Designing a minibinder for a transposase helix-turn-helix protein

The target is a transposase putative helix-turn-helix domain-containing protein from unclassified Okeania, possibly a single domain of it.

Target sequence: MKARFKYRIYPTPGQKYRLAKLFGCVRVVWNDSLACCQEKYSSGEKKPTNSQLQKQFITQSKKTEDREWLSEVSAIPLQQSLNDLNRRGKRPFAPTNFFKSTKGQRKGRPIKPPKFKSRKSKQTARFTKGGFKVGQHKIYLAKIGKLKIVWPVRITYCSIISNSNQRL

Starting binder: GYDLYDVVKKYSSKNYMLYLNLGGPEKGGLLYIMFVFFVLPKPKNKKELEEMEEEVEEEFEEEFEEFLEEIEKE

The two are predicted to dock like this:
Amino acid sequence: MKARFKYRIYPTPGQKYRLAKLFGCVRVVWNDSLACCQEKYSSGEKKPTNSQLQKQFITQSKKTEDREWLSEVSAIPLQQSLNDLNRRGKRPFAPTNFFKSTKGQRKGRPIKPPKFKSRKSKQTARFTKGGFKVGQHKIYLAKIGKLKIVWPVRITYCSIISNSNQRL
Amino acid sequence: GYDLYDVVKKYSSKNYMLYLNLGGPEKGGLLYIMFVFFVLPKPKNKKELEEMEEEVEEEFEEEFEEFLEEIEKE
């Protein structure tokens, strides 16, 4: 079974501030890591692994004066930002995952080489298990707090995952 | 059907994956959360588990790209 639940959220002023910091941190971690990957590529050096990038640009960066504010947000969306970068930029200037966004049954959009993100880009962050908690009328996000959910704007139940090799 | 809370509660003892996409089209604009929930069969061995996880991650990337497109239209 697959299900999608889309909610509009209404952050408090304090939560808006914390969310703005989260989106900025996600963007900075992406850009710092991408710059490193591009520099290595231009120098003919081996691309850093995802684990090396997370250590350098999340764990170690938190210990620097320039990036200590990364500690103010959940590490989970920072890690997810680099997981996304690594899947798309395993060879930063070569598309590696064209037609793999829906395995076996669907063409996804071609995956382009990763680009730097600006402050004017759409703001996104992804949380996995451990970074949030689902309540009856609210969602708790780590280091953001309890977000009020008012109305589901869209609920979609999918009876079948589109993969002919799977019987789900 | 069930709302998100009911689904999470109903399937809490099953093999499932739940992801939360948070975002909006621009700074200071409206914000949305999209949950993607998968209930998976129990894997027979470690190789099958790894294959299932890869397939779910690929499907989740498609859902994330759809989410990005939806918030652009806001």

Every structure and outcome here is a computed prediction, not a laboratory measurement.

1. What follows from L20R + E61M, when binder Leu20 pairs its backbone with target Phe127 and touches Phe127, Phe132 and Leu141, and binder Glu61 forms a salt bridge with target Arg87? The variant ranks far worse than the starting baseline. The binder shifts, placing Arg20 beside the like-charged target Lys122, while Met61 touches target Arg87 and Arg126. Losing either the hydrophobic anchor or the salt bridge could be responsible.

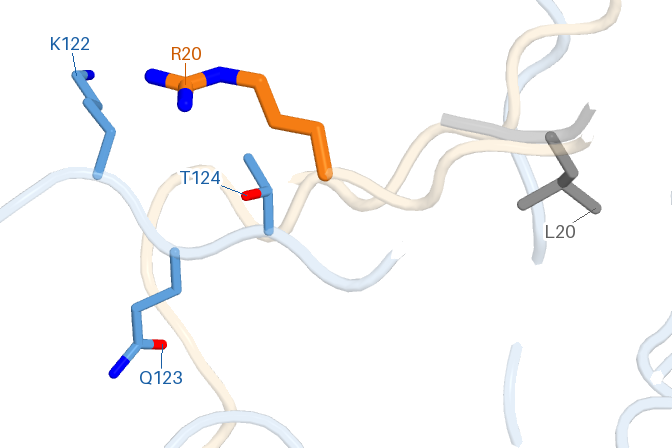
L20R near target Lys122, Gln123 and Thr124, with the old binder laid onto the new pose (old side chain gray, new orange, target blue). The close-ups each come from a single predicted structure, whose polar contacts are dashed; the discussion ignores those that don't recur across predictions.

2. Binder Pro25 grazes target Ser121 and Lys122, and binder Phe38 touches target Lys2; how does P25V + F38L fare? It ranks far better and becomes the baseline. Val25 has no steady contact, and Leu38 meets target Arg4. The binder's second strand slides by two residues, so Ile33 replaces Leu31 opposite target Ile9. This new pairing may explain the gain, but neither replacement can be credited alone.

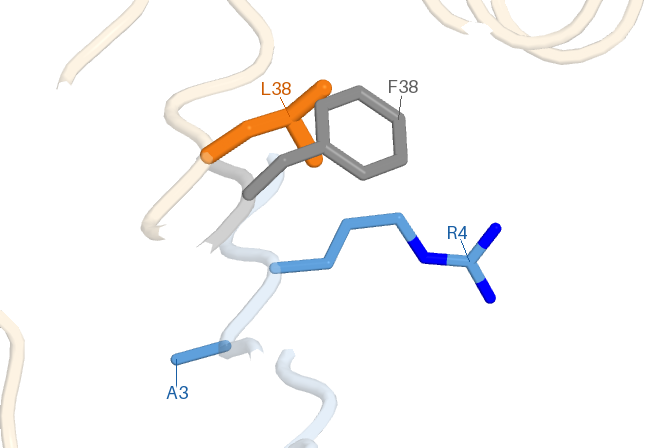
F38L near target Ala3 and Arg4, with the old binder laid onto the new pose.

3. What does I33Q do, given that binder Ile33 pairs with the backbone of target Ile9 and touches Ile9, Pro11, Leu19 and Phe23? It is predicted to be tolerated, and the baseline stays. Gln33 keeps only the backbone bond and the Ile9 contact, suggesting that strand pairing matters more here than the wider packing.

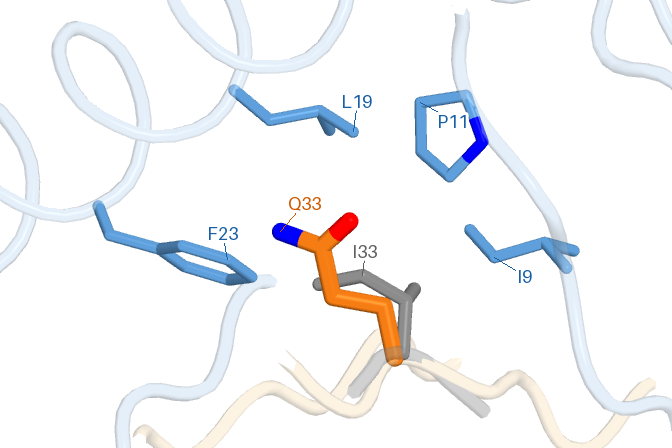
I33Q with target Ile9, Pro11, Leu19 and Phe23.

4. Binder Asn21, in the first strand, lies against target Arg126; how does N21V compare? It ranks worse. Val21 still touches Arg126, but the pose shifts and binder Val8 loses target Val134. A polar side chain may suit the arginine better, though the contacts do not settle this.

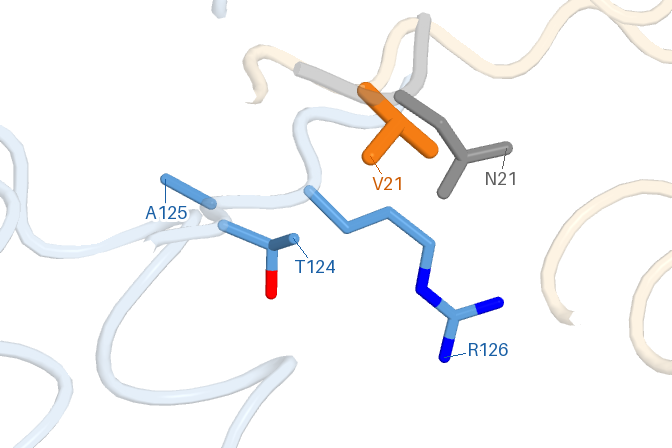
N21V with target Thr124, Ala125 and Arg126.

5. In the binder's first helix, Tyr11 rests on target Met1; what is the effect of Y11E? The variant is predicted to bind worse. Glu11 still reaches Met1, so the contacts offer little explanation, although a charge may be unwelcome beside that nonpolar side chain.

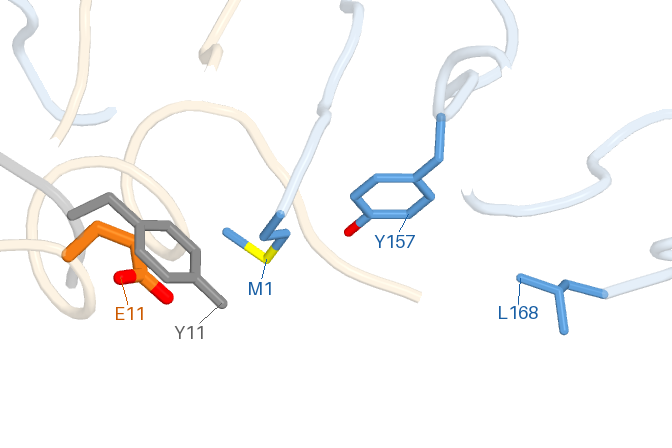
Y11E with target Met1, Tyr157 and Leu168.

6. How does Y2I affect the binder's opening loop, where Tyr2 touches target Tyr157? The ranking holds about level, and the baseline is kept. Ile2 only brushes target Phe5 and Ile155, so the aromatic contact appears dispensable.

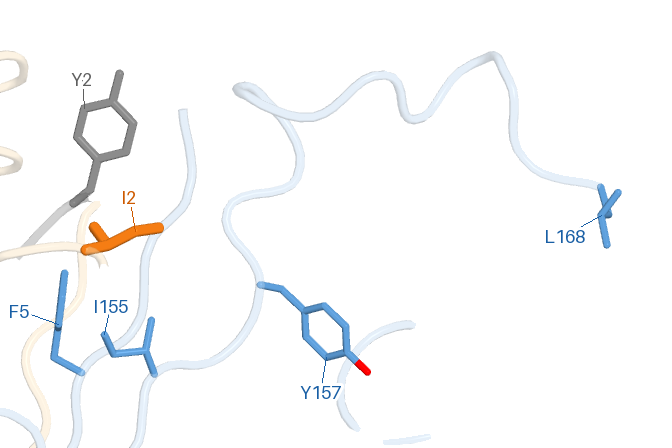
Y2I with target Phe5, Ile155, Tyr157 and Leu168.

7. What about Y19I + L20P, when binder Tyr19 touches target Arg126 and Thr128, and binder Leu20 pairs with target Phe127 and touches Phe132, Ile139 and Leu141? The pair is predicted to be very damaging. In a shifted pose, Ile19 loses Thr128, while Pro20 keeps a backbone bond and touches Phe127 and Phe132 but loses Ile139 and Leu141. Proline suits strands poorly and is a plausible cause, though Ile19 may contribute.

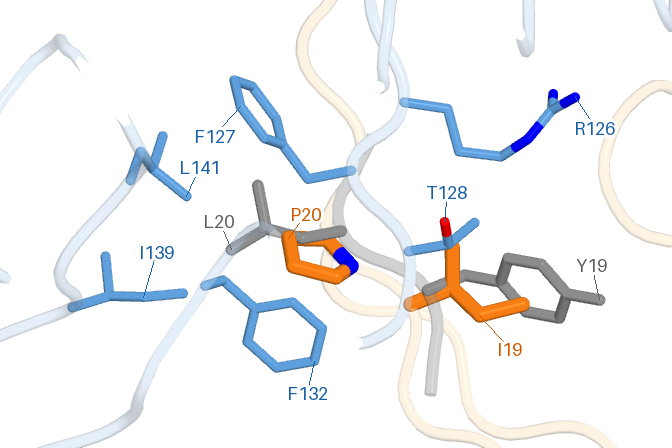
L20P and Y19I with target Arg126, Phe127, Thr128, Phe132, Ile139 and Leu141.

8. Binder Lys10 skims target Tyr157, and binder Tyr11 contacts target Met1; where does K10Q + Y11G land? It ranks about the same and is not adopted. Gln10 grazes Met1, Gly11 has no steady contact, and binder Tyr16 picks up Met1. The earlier penalty for Glu11 may therefore reflect its charge more than the missing ring.

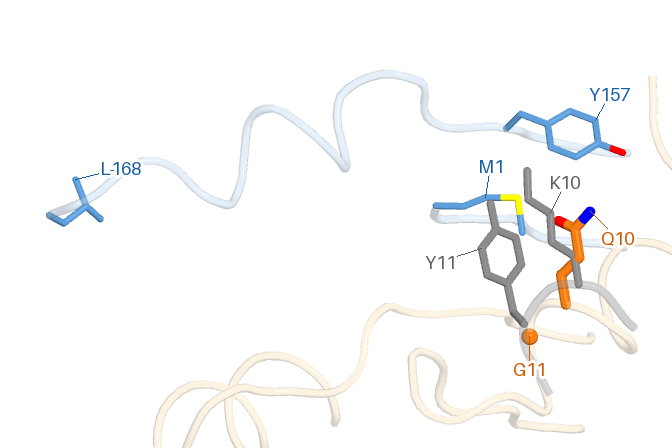
K10Q and Y11G with target Met1, Tyr157 and Leu168.

9. What happens with L20Y alone, replacing the binder leucine that pairs with target Phe127 and sits against Phe132, Ile139 and Leu141? Predicted binding is far worse. The binder takes a different pose, and Tyr20 retains only Phe132. The arginine, proline and tyrosine variants together suggest that this site needs leucine's nonpolar shape and an undisturbed strand.

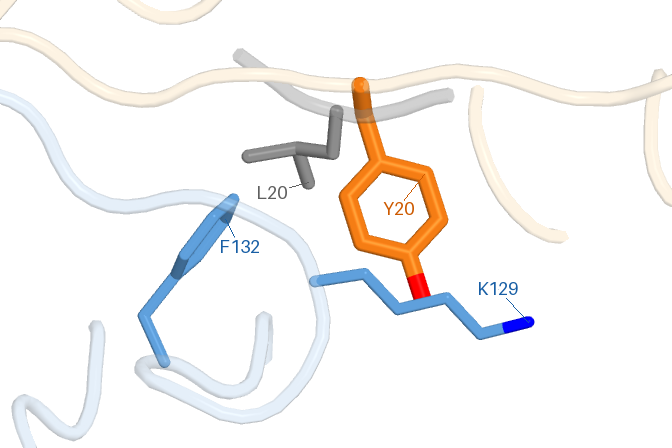
L20Y near target Lys129 and Phe132, with the old binder laid onto the new pose.

10. Binder Leu18, in the first strand, leans on target Phe132; what comes of L18F? It is predicted to be advantageous and becomes the baseline. Phe18 keeps the same partner, while binder Leu22 gains contact with target Ala125 and binder Phe35 with target Ile149. The aromatic ring probably fits Phe132 more fully and may help seat the neighboring strands.

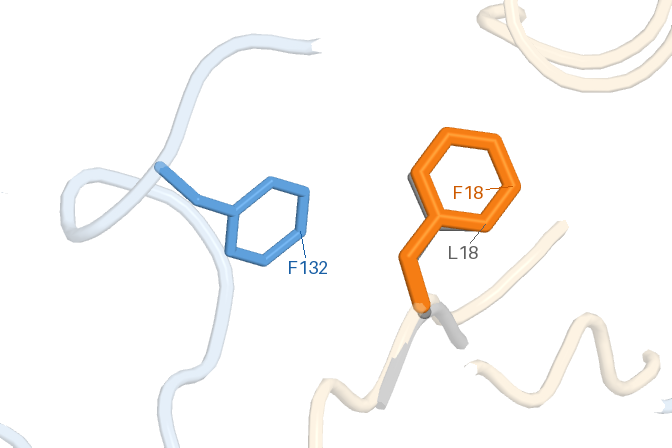
L18F with target Phe132.

11. Does V39A alter the ranking, given that binder Val39 pairs its backbone with target Ala3? There is little change, and the baseline stands. Ala39 preserves that hydrogen bond, which seems to be the main contribution of this position.

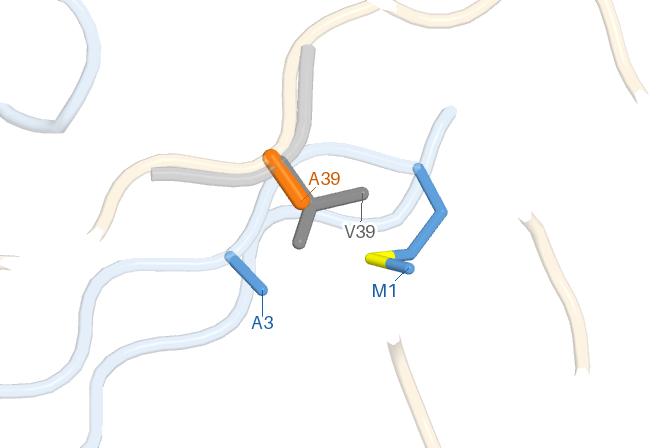
V39A with target Met1 and Ala3.

12. How does M34R fare in the second strand, where binder Met34 lies along target Lys6? It ranks far worse. Arg34 still touches Lys6 but brings positive charges together, and binder Leu4 loses target Phe5. Repulsion from this basic target strand is the likely cause.

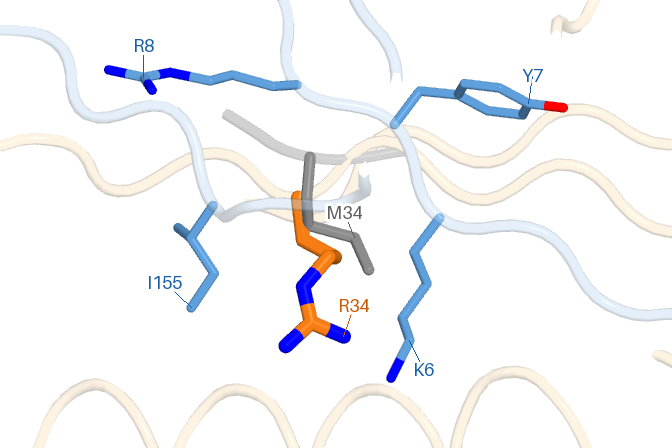
M34R with target Lys6, Tyr7, Arg8 and Ile155.

13. Binder Phe35 touches target Tyr7, Ile9, Ile139 and Ile149, and binder Phe37 touches target Phe132 and Val134; what does F35W + F37V do? The variant is predicted to bind far worse. Both positions keep their backbone bonds, but Trp35 trades Ile149 for Leu147, and Val37 loses both side-chain contacts. Crowding at 35, a gap at 37, or both could explain the drop.

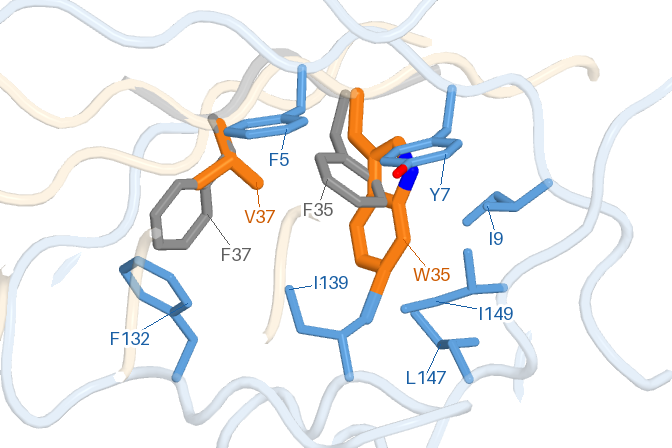
F35W and F37V with target Phe5, Tyr7, Ile9, Phe132, Ile139, Leu147 and Ile149.

14. With binder Tyr16 touching target Met1 and binder Leu38 touching target Arg4, how does Y16V + L38Y compare? The pair is predicted to be tolerated but is not carried forward. Val16 meets target Lys2, while Tyr38 keeps Arg4 and adds Met1. These positions may be permissive, or the replacements may offset each other.

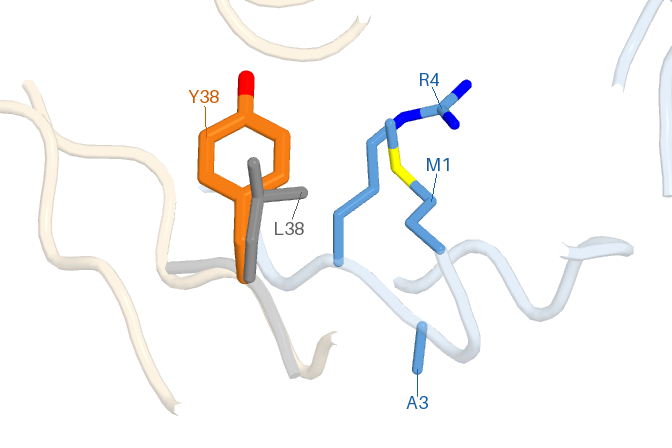
L38Y with target Met1, Ala3 and Arg4.

15. What results from Y11L + E51D, when binder Tyr11 touches target Met1 and binder Glu51, in the second helix, has no steady partner? The variant ranks roughly level with the baseline, which remains. Neither new residue holds a contact. As with glycine, position 11 seems able to give up Met1 at little cost.

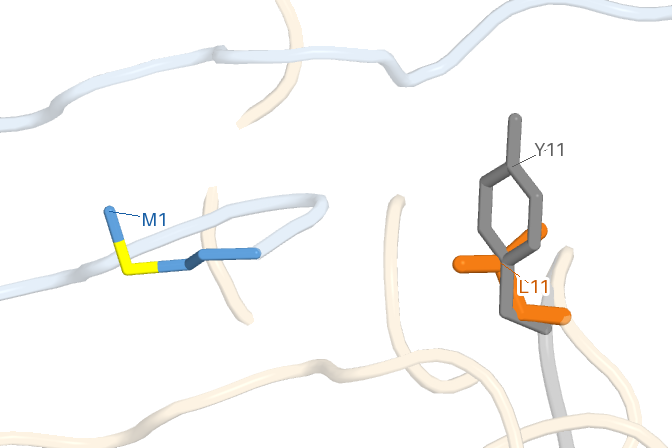
Y11L with target Met1.

16. Binder Glu54, in the second helix, lightly contacts target Arg87 and Ile111; what is the effect of E54I? It is predicted to be neutral, leaving the baseline in place. Ile54 grazes the same residues, so this position is probably too peripheral for its charge to matter much.

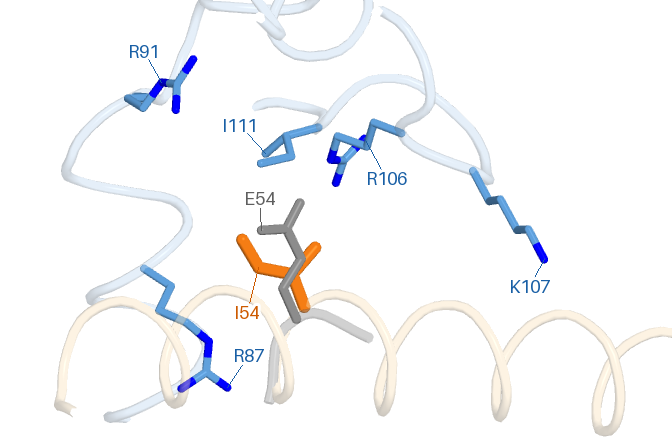
E54I with target Arg87, Arg91, Arg106, Lys107 and Ile111.

17. How does V8W + Y19I rank, given that binder Val8 touches target Val134 and binder Tyr19 spans target Arg126 and Thr128? It ranks worse. Trp8 adds target Phe132 and Lys133, but Ile19 again loses Thr128, and binder Glu63 loses its salt bridge to target Arg154. Either the bulky tryptophan or the missing tyrosine could be the cause.

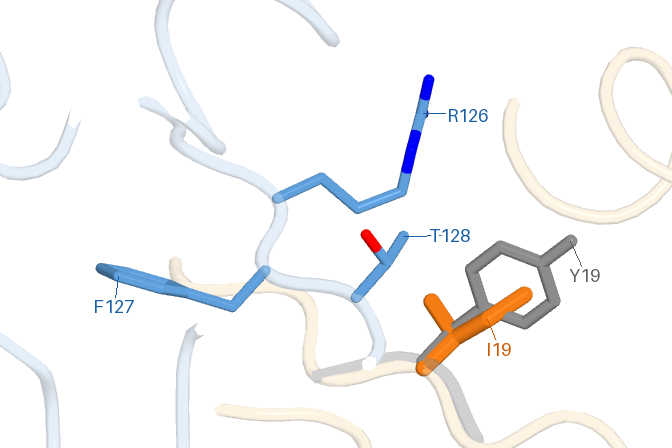
Y19I with target Arg126, Phe127 and Thr128.

18. What does F35Q do to the binder position that pairs with target Tyr7 and nestles among Tyr7, Ile9, Ile139 and Ile149? It is predicted to be very damaging. Gln35 loses the backbone bond and only skims target Arg4, Phe5 and Lys6, while binder Ile33 loses target Pro11 and Leu19. With the tryptophan variant, this suggests a hydrophobic pocket well matched to phenylalanine.

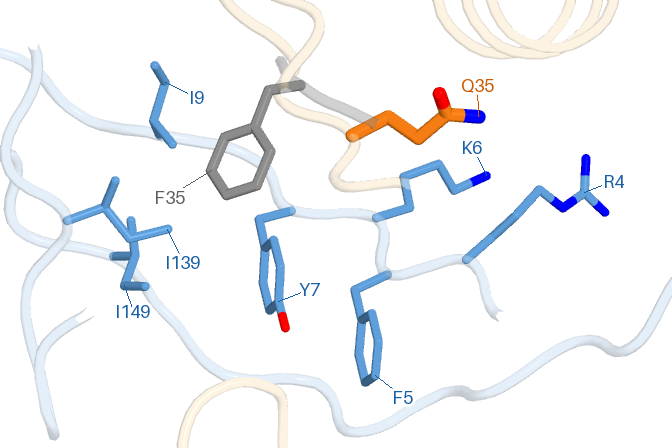
F35Q with target Arg4, Phe5, Lys6, Tyr7, Ile9, Ile139 and Ile149.

The best design carries P25V + F38L and L18F. It ranks far better than the start, and its interface is predicted with confidence.

Final binder: GYDLYDVVKKYSSKNYMFYLNLGGVEKGGLLYIMFVFLVLPKPKNKKELEEMEEEVEEEFEEEFEEFLEEIEKE

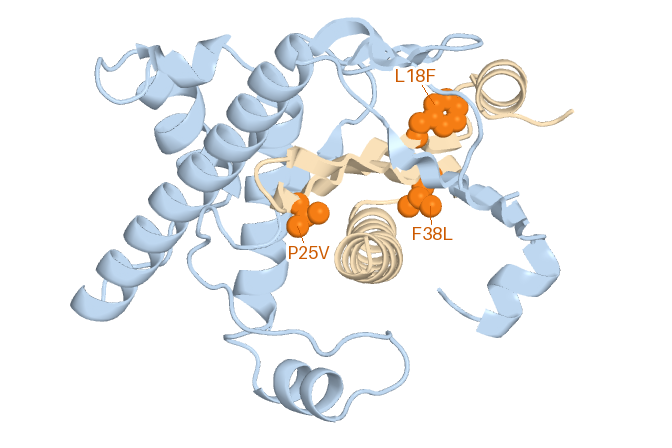
The final complex, with the target pale blue, the binder pale orange and side chains that differ from the start as orange spheres.

The predictions favor a binder that pairs two strands with the target. Binder positions 20, 22 and 24 bond to the backbone of target Phe127, Ala125 and Gln123, while positions 33, 35, 37 and 39 bond to target Ile9, Tyr7, Phe5 and Ala3.

The clearest side-chain preferences are hydrophobic: binder Leu20 against target Phe132, Ile139 and Leu141, binder Phe35 among target Tyr7, Ile9, Ile139 and Ile149, and binder Phe18 on target Phe132. Binder Phe37 and Tyr19 also look worth keeping, though neither is replaced alone. In the modelled complex, glutamates on the binder's second helix complement target Lys2, Arg4, Lys6, Arg87 and Arg154, among other basic residues.

Binder positions 2, 33, 39 and 54 tolerate the replacements tried. The predictions argue against positive charge at binder position 34, glutamate at 11, valine at 21, glutamine at 35, and giving up the leucine at 20.